Designing a minibinder against a Streptococcus replication protein

The chemical problem at this site is to satisfy several kinds of surface at once. An exposed strand edge offers backbone hydrogen bonds, a neighbouring loop is crowded with aromatic rings, and lysines flank both. The target is a Streptococcus protein annotated as having a role in replication, or possibly one domain of it. All structures and effects on binding here are computed, not measured.

Target sequence: MKVLYKGKTAQVWKISQTEPYPDWVTSAFAKRQLLWKDNKKLQVMVPSLFPHWARNDHYWGYGIYAIAYIGDIIDLTNERIISPNKFKKDYSVIDGD

Starting binder, 93 residues: GLVVNAETVEKNAHEAEKRLSKKYKKYGVAEVKIGKVERVVEDGRKFLAIEAAFLEDGDYQRVEFMIPRLKDDPNKIVATNPQIIEFLNVILQ

The two are predicted to dock like this:
């Protein structure tokens, strides 16, 4: 799936337990940047996965973890975790894969 | 660091939402909401876990603060991370 955010391509993953995962997602799990907390909840290590976000964010640090759920979208390019509704609103899917 | 009773944070976290929203506005956050507040054990270590949502750029960024509880007094939490201390100070006011 090719997506644009504000006219620029973005590497995204819709959180799901269904493989195959994008290579960067598989790598993130192997590095423990992504951790399943249960069947629906994903813990995201923002300072590691999103290094720019950690520098611009005053509520991130060690002991502070992002949480996301199945159906949410991780945008690696823009360093965001996005709800399904926000994804539909702000992102464009160009071509089906 | 900051050492406080976990019960005090548990009791006051939700009512602090407006104060948190005001405090975090300087960071571009329009609203702060508090979700689940619970004591957890992860990998044999005791924490107070606080779920929060920070409204930023039209979407909620959901976070979980994992604040260690003291081994000898697990009714108390200890925070040394400045971002966690800032968050807790608003709750404790």
């Amino acid at each position: 799936m090719k997506v644009l955010y504000k006219g620029k391509t973005a590497q995204v993953w819709k959180i799901s337990q269904t493989e195959p995962y994008p290579d960067w997602v598989t790598s993130a799990f192997a590095k423990r940047q992504l951790l399943w907390k249960d069947n629906k909840k994903l813990q995201v290590m923002v300072p590691s996965l999103f290094p720019h976000w950690a520098r611009n964010d005053h509520y991130w640090g060690y002991g502070i973890y992002a949480i996301a759920y199945i159906g949410d979208i991780i945008d690696l390019t823009n360093e965001r975790i996005i709800s399904p509704n926000k994804f539909k609103k702000d992102y464009s899917v160009i071509d089906g894969d | 660091g900051l050492v406080v009773n976990a019960e005090t944070v548990e009791k006051n976290a939700h009512e602090a939402e407006k104060r948190l929203s005001k405090k975090y506005k300087k960071y571009g956050v329009a609203e702060v909401k508090i979700g689940k507040v619970e004591r957890v054990v992860e990998d044999g270590r005791k924490f107070l876990a606080i779920e929060a949502a920070f409204l930023e750029d039209g979407d909620y960024q959901r976070v979980e603060f994992m604040i260690p509880r003291l081994k000898d007094d697990p009714n108390k939490i200890v925070a040394t991370n400045p971002q966690i201390i800032e968050f807790l100070n608003v709750i404790l006011q």

Residues belong to the binder unless labelled as the target's. Initially, R62, E64 and M66 in strand 4 pair with the backbone of target I67, Y65 and G63. E42 forms a salt bridge with target K37, E51 and E64 do so with target K41, and helix 2 rests against the aromatic loop. Each step modifies the template, meaning the best design so far.

Step 1 makes S21E and Q83E, and predicted affinity increases sharply. Position 21 in helix 1 has no lasting contact either way. In helix 2, Q83 lay against target Y59 and W60, whereas E83 lies against target I64. Y24 and Y27 also settle onto target W53, and E51 gains a hydrogen bond to target Y69. This rearrangement may explain the gain, though neither change can be credited alone. Both enter the template.

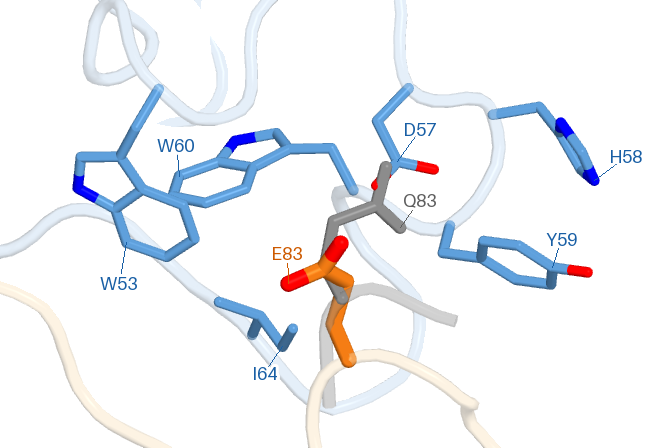
Q83E near target W53, Y59, W60 and I64, with the old side chain gray, the new one orange and target residues blue. Here and below, any dashes link polar atoms that lie close in one sampled model; the text goes by what most predictions agree on, which may be fewer bonds.

Step 2, with N5S, Y27F, R62Y and I84T, scores below the template. Position 5 is off the interface, F27 still meets target W53, and Y62 keeps the arginine's contacts. However, T84 only grazes target I64, and E51 loses target I67 and Y69. Thinner hydrophobic packing from the small, polar threonine is one plausible cause.

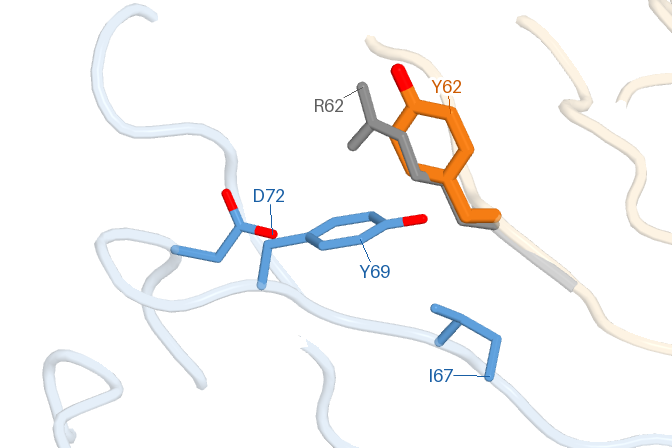
R62Y beside target I67, Y69 and D72.

Step 3 tries A6L and E83Q, leaving predicted affinity about the same. L6 in helix 1 does not engage the target, while Q83 keeps target I64 and adds target A54. A negative charge at 83 therefore seems dispensable. The template stays as it is.

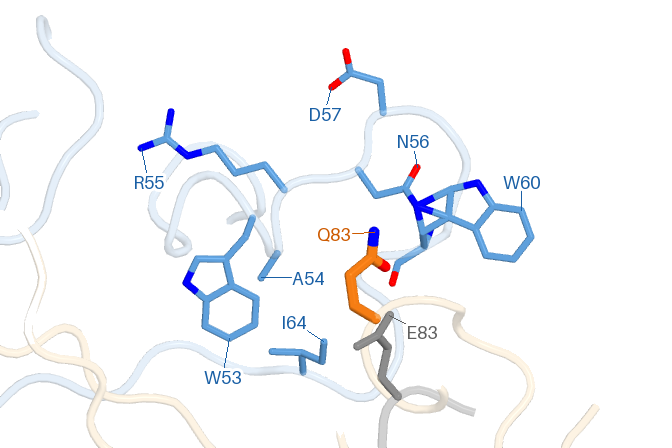
E83Q among target W53, A54, D57 and I64.

In step 4, R45Q, Q61S, L70V and I84H score far below the template. Positions 45 and 70 lie outside the interface, and S61 gives up only a faint contact with target P51. H84 retains target I64 but loses target G63, and N81 loses its hydrogen bond to the backbone of target Y62. A polar ring may fit this corner less well than isoleucine.

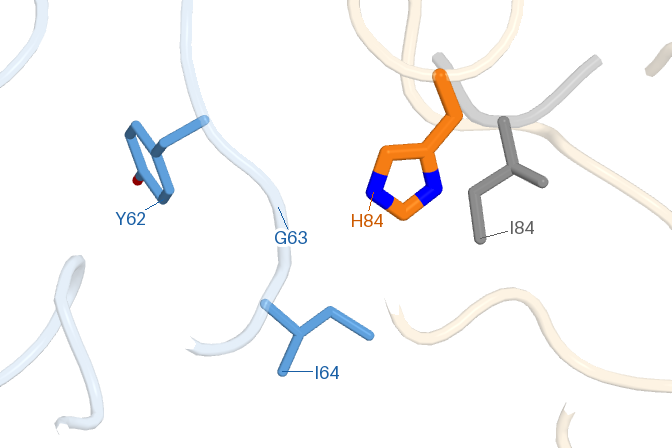
I84H beside target Y62, G63 and I64.

Step 5 pairs Y27F with M66R and scores level with the template, so neither is kept. F27 lies against target H52 and W53, suggesting that this loop position can spare its hydroxyl. R66 preserves the strand pairing and the contact with target Y65. Its new hydrogen bond to target Q43 may be offset by repulsion from target K37.

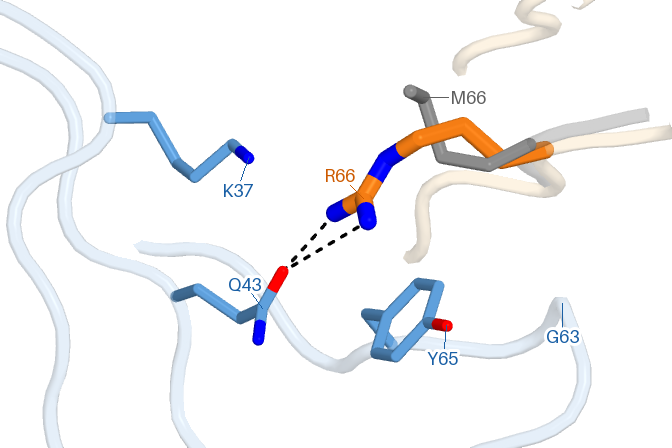
M66R with target K37, Q43, G63 and Y65.

Step 6 brings E42K, R62K, E64D and E83K, and predicted affinity decreases steeply. No reliable bound structure emerges, so only the old contacts offer clues. E42K puts a positive charge where an acid paired with target K37, and E64D shortens the acid reaching target K41. Both salt bridges could suffer.

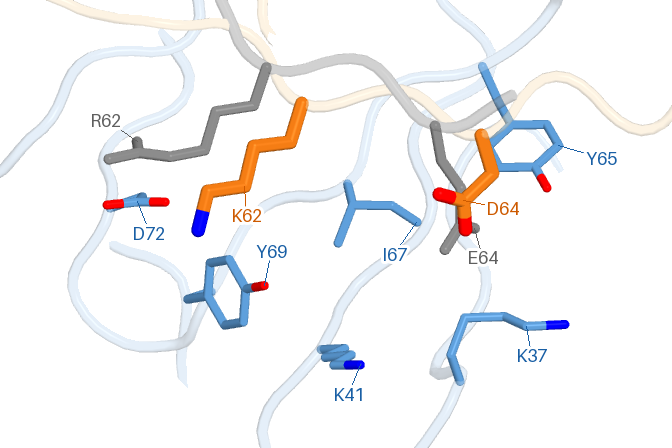
E64D and R62K near target K41, Y65, I67 and Y69.

With E15S, V41E, G58D and P82K, step 7 scores far below the template, and its placement on the target is uncertain. Positions 15 and 41 had no stable contacts. The backbone of G58 bonded to target K86, and P82 in helix 2 rested on target Y59. Replacing glycine and proline may disturb the backbone shapes behind those contacts.

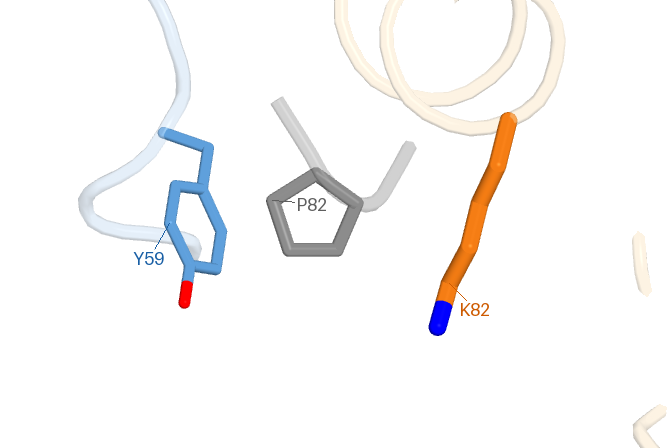
P82K beside target Y59, with the variant overlaid on the template's pose.

Step 8 combines E56W, D59E, Q61H and R62K, giving a large decrease in predicted affinity and no dependable complex. E56 in strand 3 hydrogen-bonded to target H52, a role that bulky tryptophan is unlikely to fill. The other changes all alter strand 4, including its contacts with target K86, I67 and Y69, so the cause cannot be isolated.

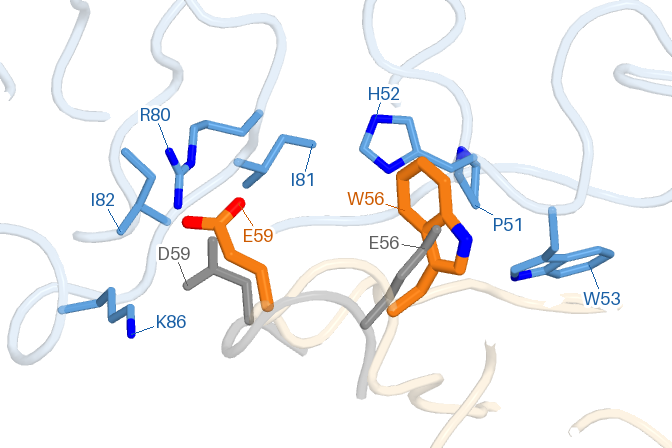
D59E and E56W overlaid on the template's pose, near target H52, W53 and K86.

Step 9 makes Y27V and D59Q, which score far below the template. The binding geometry is unresolved. Valine removes a ring that lay against target W53, and glutamine removes a negative charge beside target K86. Either loss could matter.

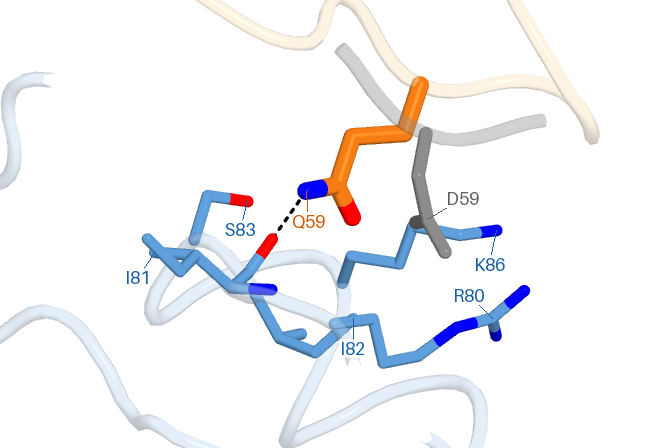
D59Q near target R80, S83 and K86.

Step 10 introduces T8E, K23Y, R62Y and I84T, and predicted affinity decreases. The helix 1 changes make no lasting contacts, and Y62 keeps the strand pairing. T84 merely brushes target G63 and I64, E51 loses target I67 and Y69, and E64 loses its salt bridge. The resemblance to step 2 points to R62Y, I84T or both.

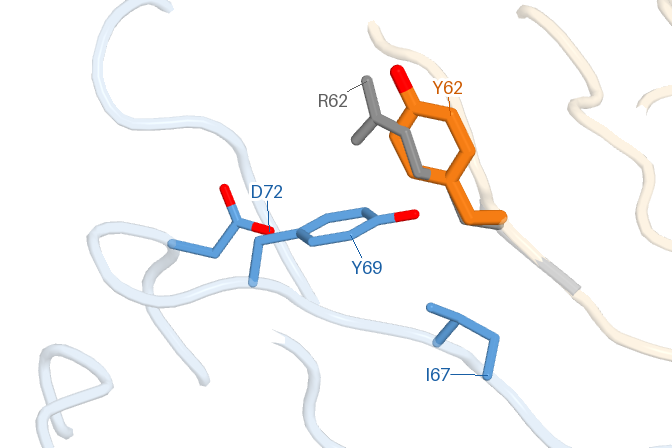
R62Y with target I67, Y69 and D72.

Y24M, E51Q, F54W and R62W put step 11 far below the template, without a trustworthy bound arrangement. Y24 and F54 both touched target W53, so its aromatic surroundings are reshaped. Meanwhile, E51Q neutralizes a partner of target K41, and R62W adds bulk where arginine lay over target I67 and Y69. Any of these may contribute.

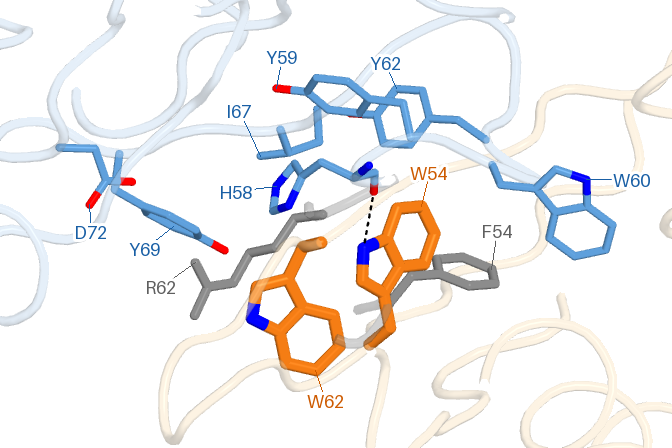
R62W and F54W near target Y59, W60, I67 and Y69.

Step 12 combines A6L, E21S, E83Q and N89K, and predicted affinity increases. Only position 83 touches the target, where glutamine keeps target I64 and hydrogen-bonds to target D57. An amide can donate to that acid, whereas glutamate would repel it. V29 and E56 also gain contacts with target W53, and N81 with target I64. Since A6L with E83Q was neutral in step 3, E21S or N89K presumably contributes in a way the contacts do not reveal. All four enter the template.

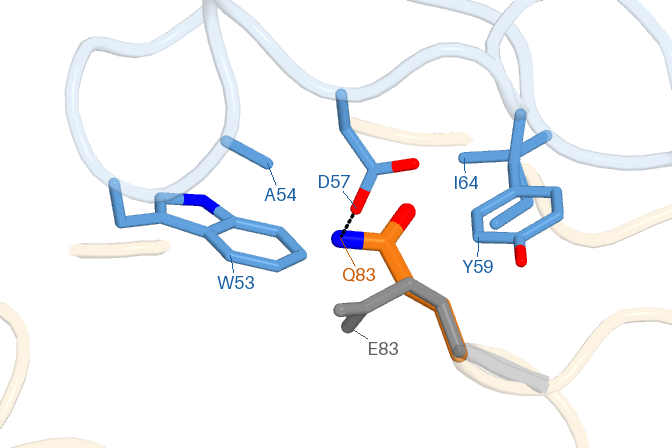
E83Q among target W53, D57, Y59 and I64.

Step 13 tests E42Q, E56W, G58P and P82V and scores far below the new template. The complex cannot be placed with confidence. Likely costs include the salt bridge to target K37, E56's hydrogen bonds to the backbone of target H52 and W53, and proline's contact with target Y59. P58 may also strain its loop.

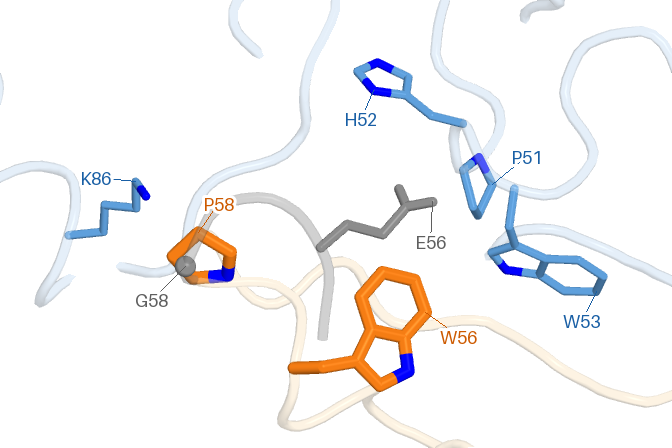
E56W and G58P overlaid on the template's pose, near target H52, W53 and K86.

For step 14, V29N, E51Y, F54Y and P82Y decrease predicted affinity greatly and leave the binding mode unclear. V29 and F54 offered nonpolar surface to target W53, and both replacements add polarity. Tyrosine at 51 cannot keep the salt bridge to target K41, while at 82 it may crowd target Y59.

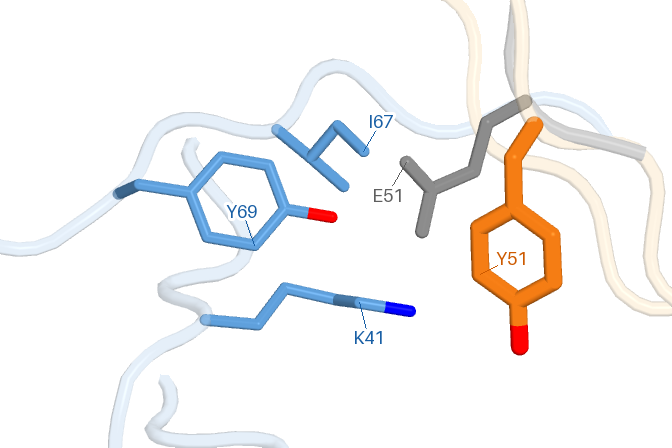
E51Y overlaid on the template's pose, beside target K41, I67 and Y69.

Step 15 pairs E51Y with F65T and scores far below the template. In strand 3, Y51 trades the salt bridge to target K41 for a hydrogen bond and loses target Y69. In strand 4, T65 hardly reaches target I64, which phenylalanine covered. Charge pairing and hydrophobic burial probably both weaken.

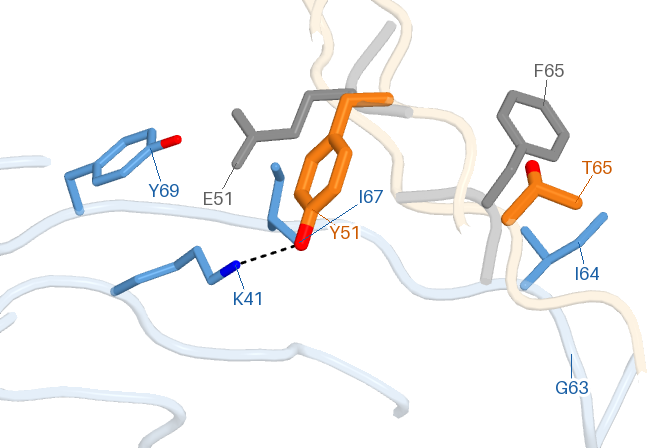
E51Y and F65T with target K41, I64, I67 and Y69.

Step 16 changes helix 2 with P82V and Q83K, and predicted affinity decreases sharply. V82 loses target Y59, while K83 leaves target D57 and I64 to lie against that tyrosine. The binder shifts, and N81 loses its hydrogen bond to the backbone of target Y59. Despite its charge, the lysine forms no salt bridge with target D57.

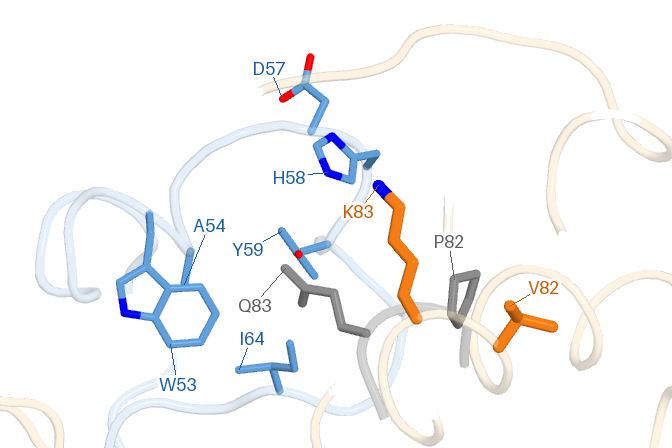
Q83K and P82V near target D57, Y59 and I64.

Step 17, carrying D59S, V63F, F65Y and N81V, scores far below the template and yields no convincing complex. D59 hydrogen-bonded to target S83, and N81 to the backbone of target Y59 and Y62, which a valine side chain cannot do. The larger residues at 63 and 65 may also crowd target W60 and I64.

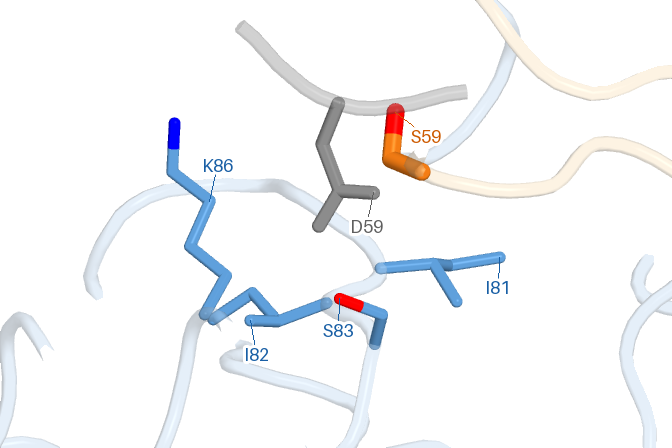
D59S overlaid on the template's pose, near target S83 and K86.

In step 18, E15S and Q83N decrease predicted affinity. Position 15 stays off the interface, and N83 still bonds to target D57. However, V29 loses target W53, and E56 loses its bonds to the target backbone. The shorter amide may seat the target loop differently, though it is not tested alone.

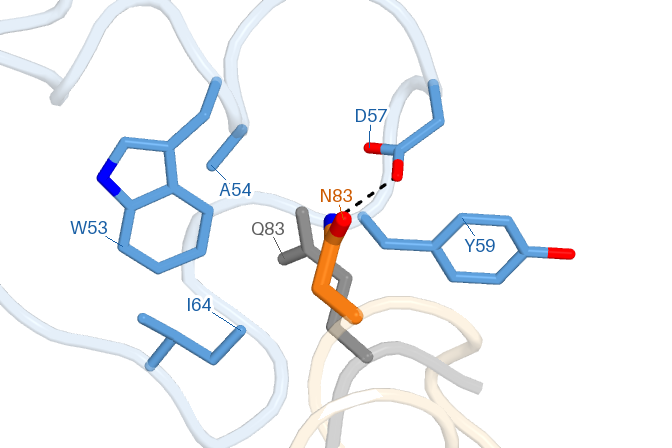
Q83N among target W53, A54, D57 and I64.

The best design is the template from step 12: GLVVNLETVEKNAHEAEKRLSKKYKKYGVAEVKIGKVERVVEDGRKFLAIEAAFLEDGDYQRVEFMIPRLKDDPNKIVATNPQIIEFLKVILQ

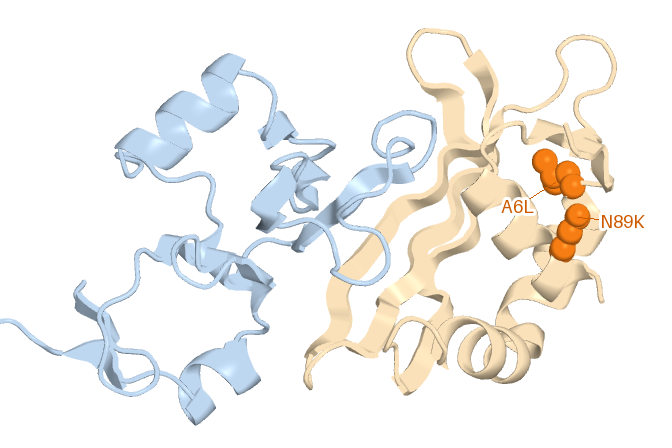
The final complex, with the target pale blue, the binder pale orange and side chains that differ from the start as orange spheres.

This design scores far above the start and has a confidently modelled interface. Yet positions 21 and 83 have reverted, leaving only A6L and N89K. Neither touches the target, so direct contacts do not explain their effect. They may influence how the binder sits against the aromatic loop.

The predictions favor a binder that pairs strand 4 with target G63, Y65 and I67 and holds glutamates at 42, 51 and 64 toward target K37 and K41. They favor aromatic or nonpolar side chains at 24, 27, 29 and 54 around target W53, valine at 63 against target W60, F65 and I84 over target I64, and proline at 82 against target Y59. Hydrogen bonds come from acids at 56 and 59, asparagine at 81 and glutamine at 83. Phenylalanine at 27 and arginine at 66 appear tolerated. Because the changes come in groups, these preferences remain inferences, but the predictions argue against neutralizing or reversing the interface acids, putting polar residues at 65 or 84, using lysine at 83, and adding bulky rings at established contacts.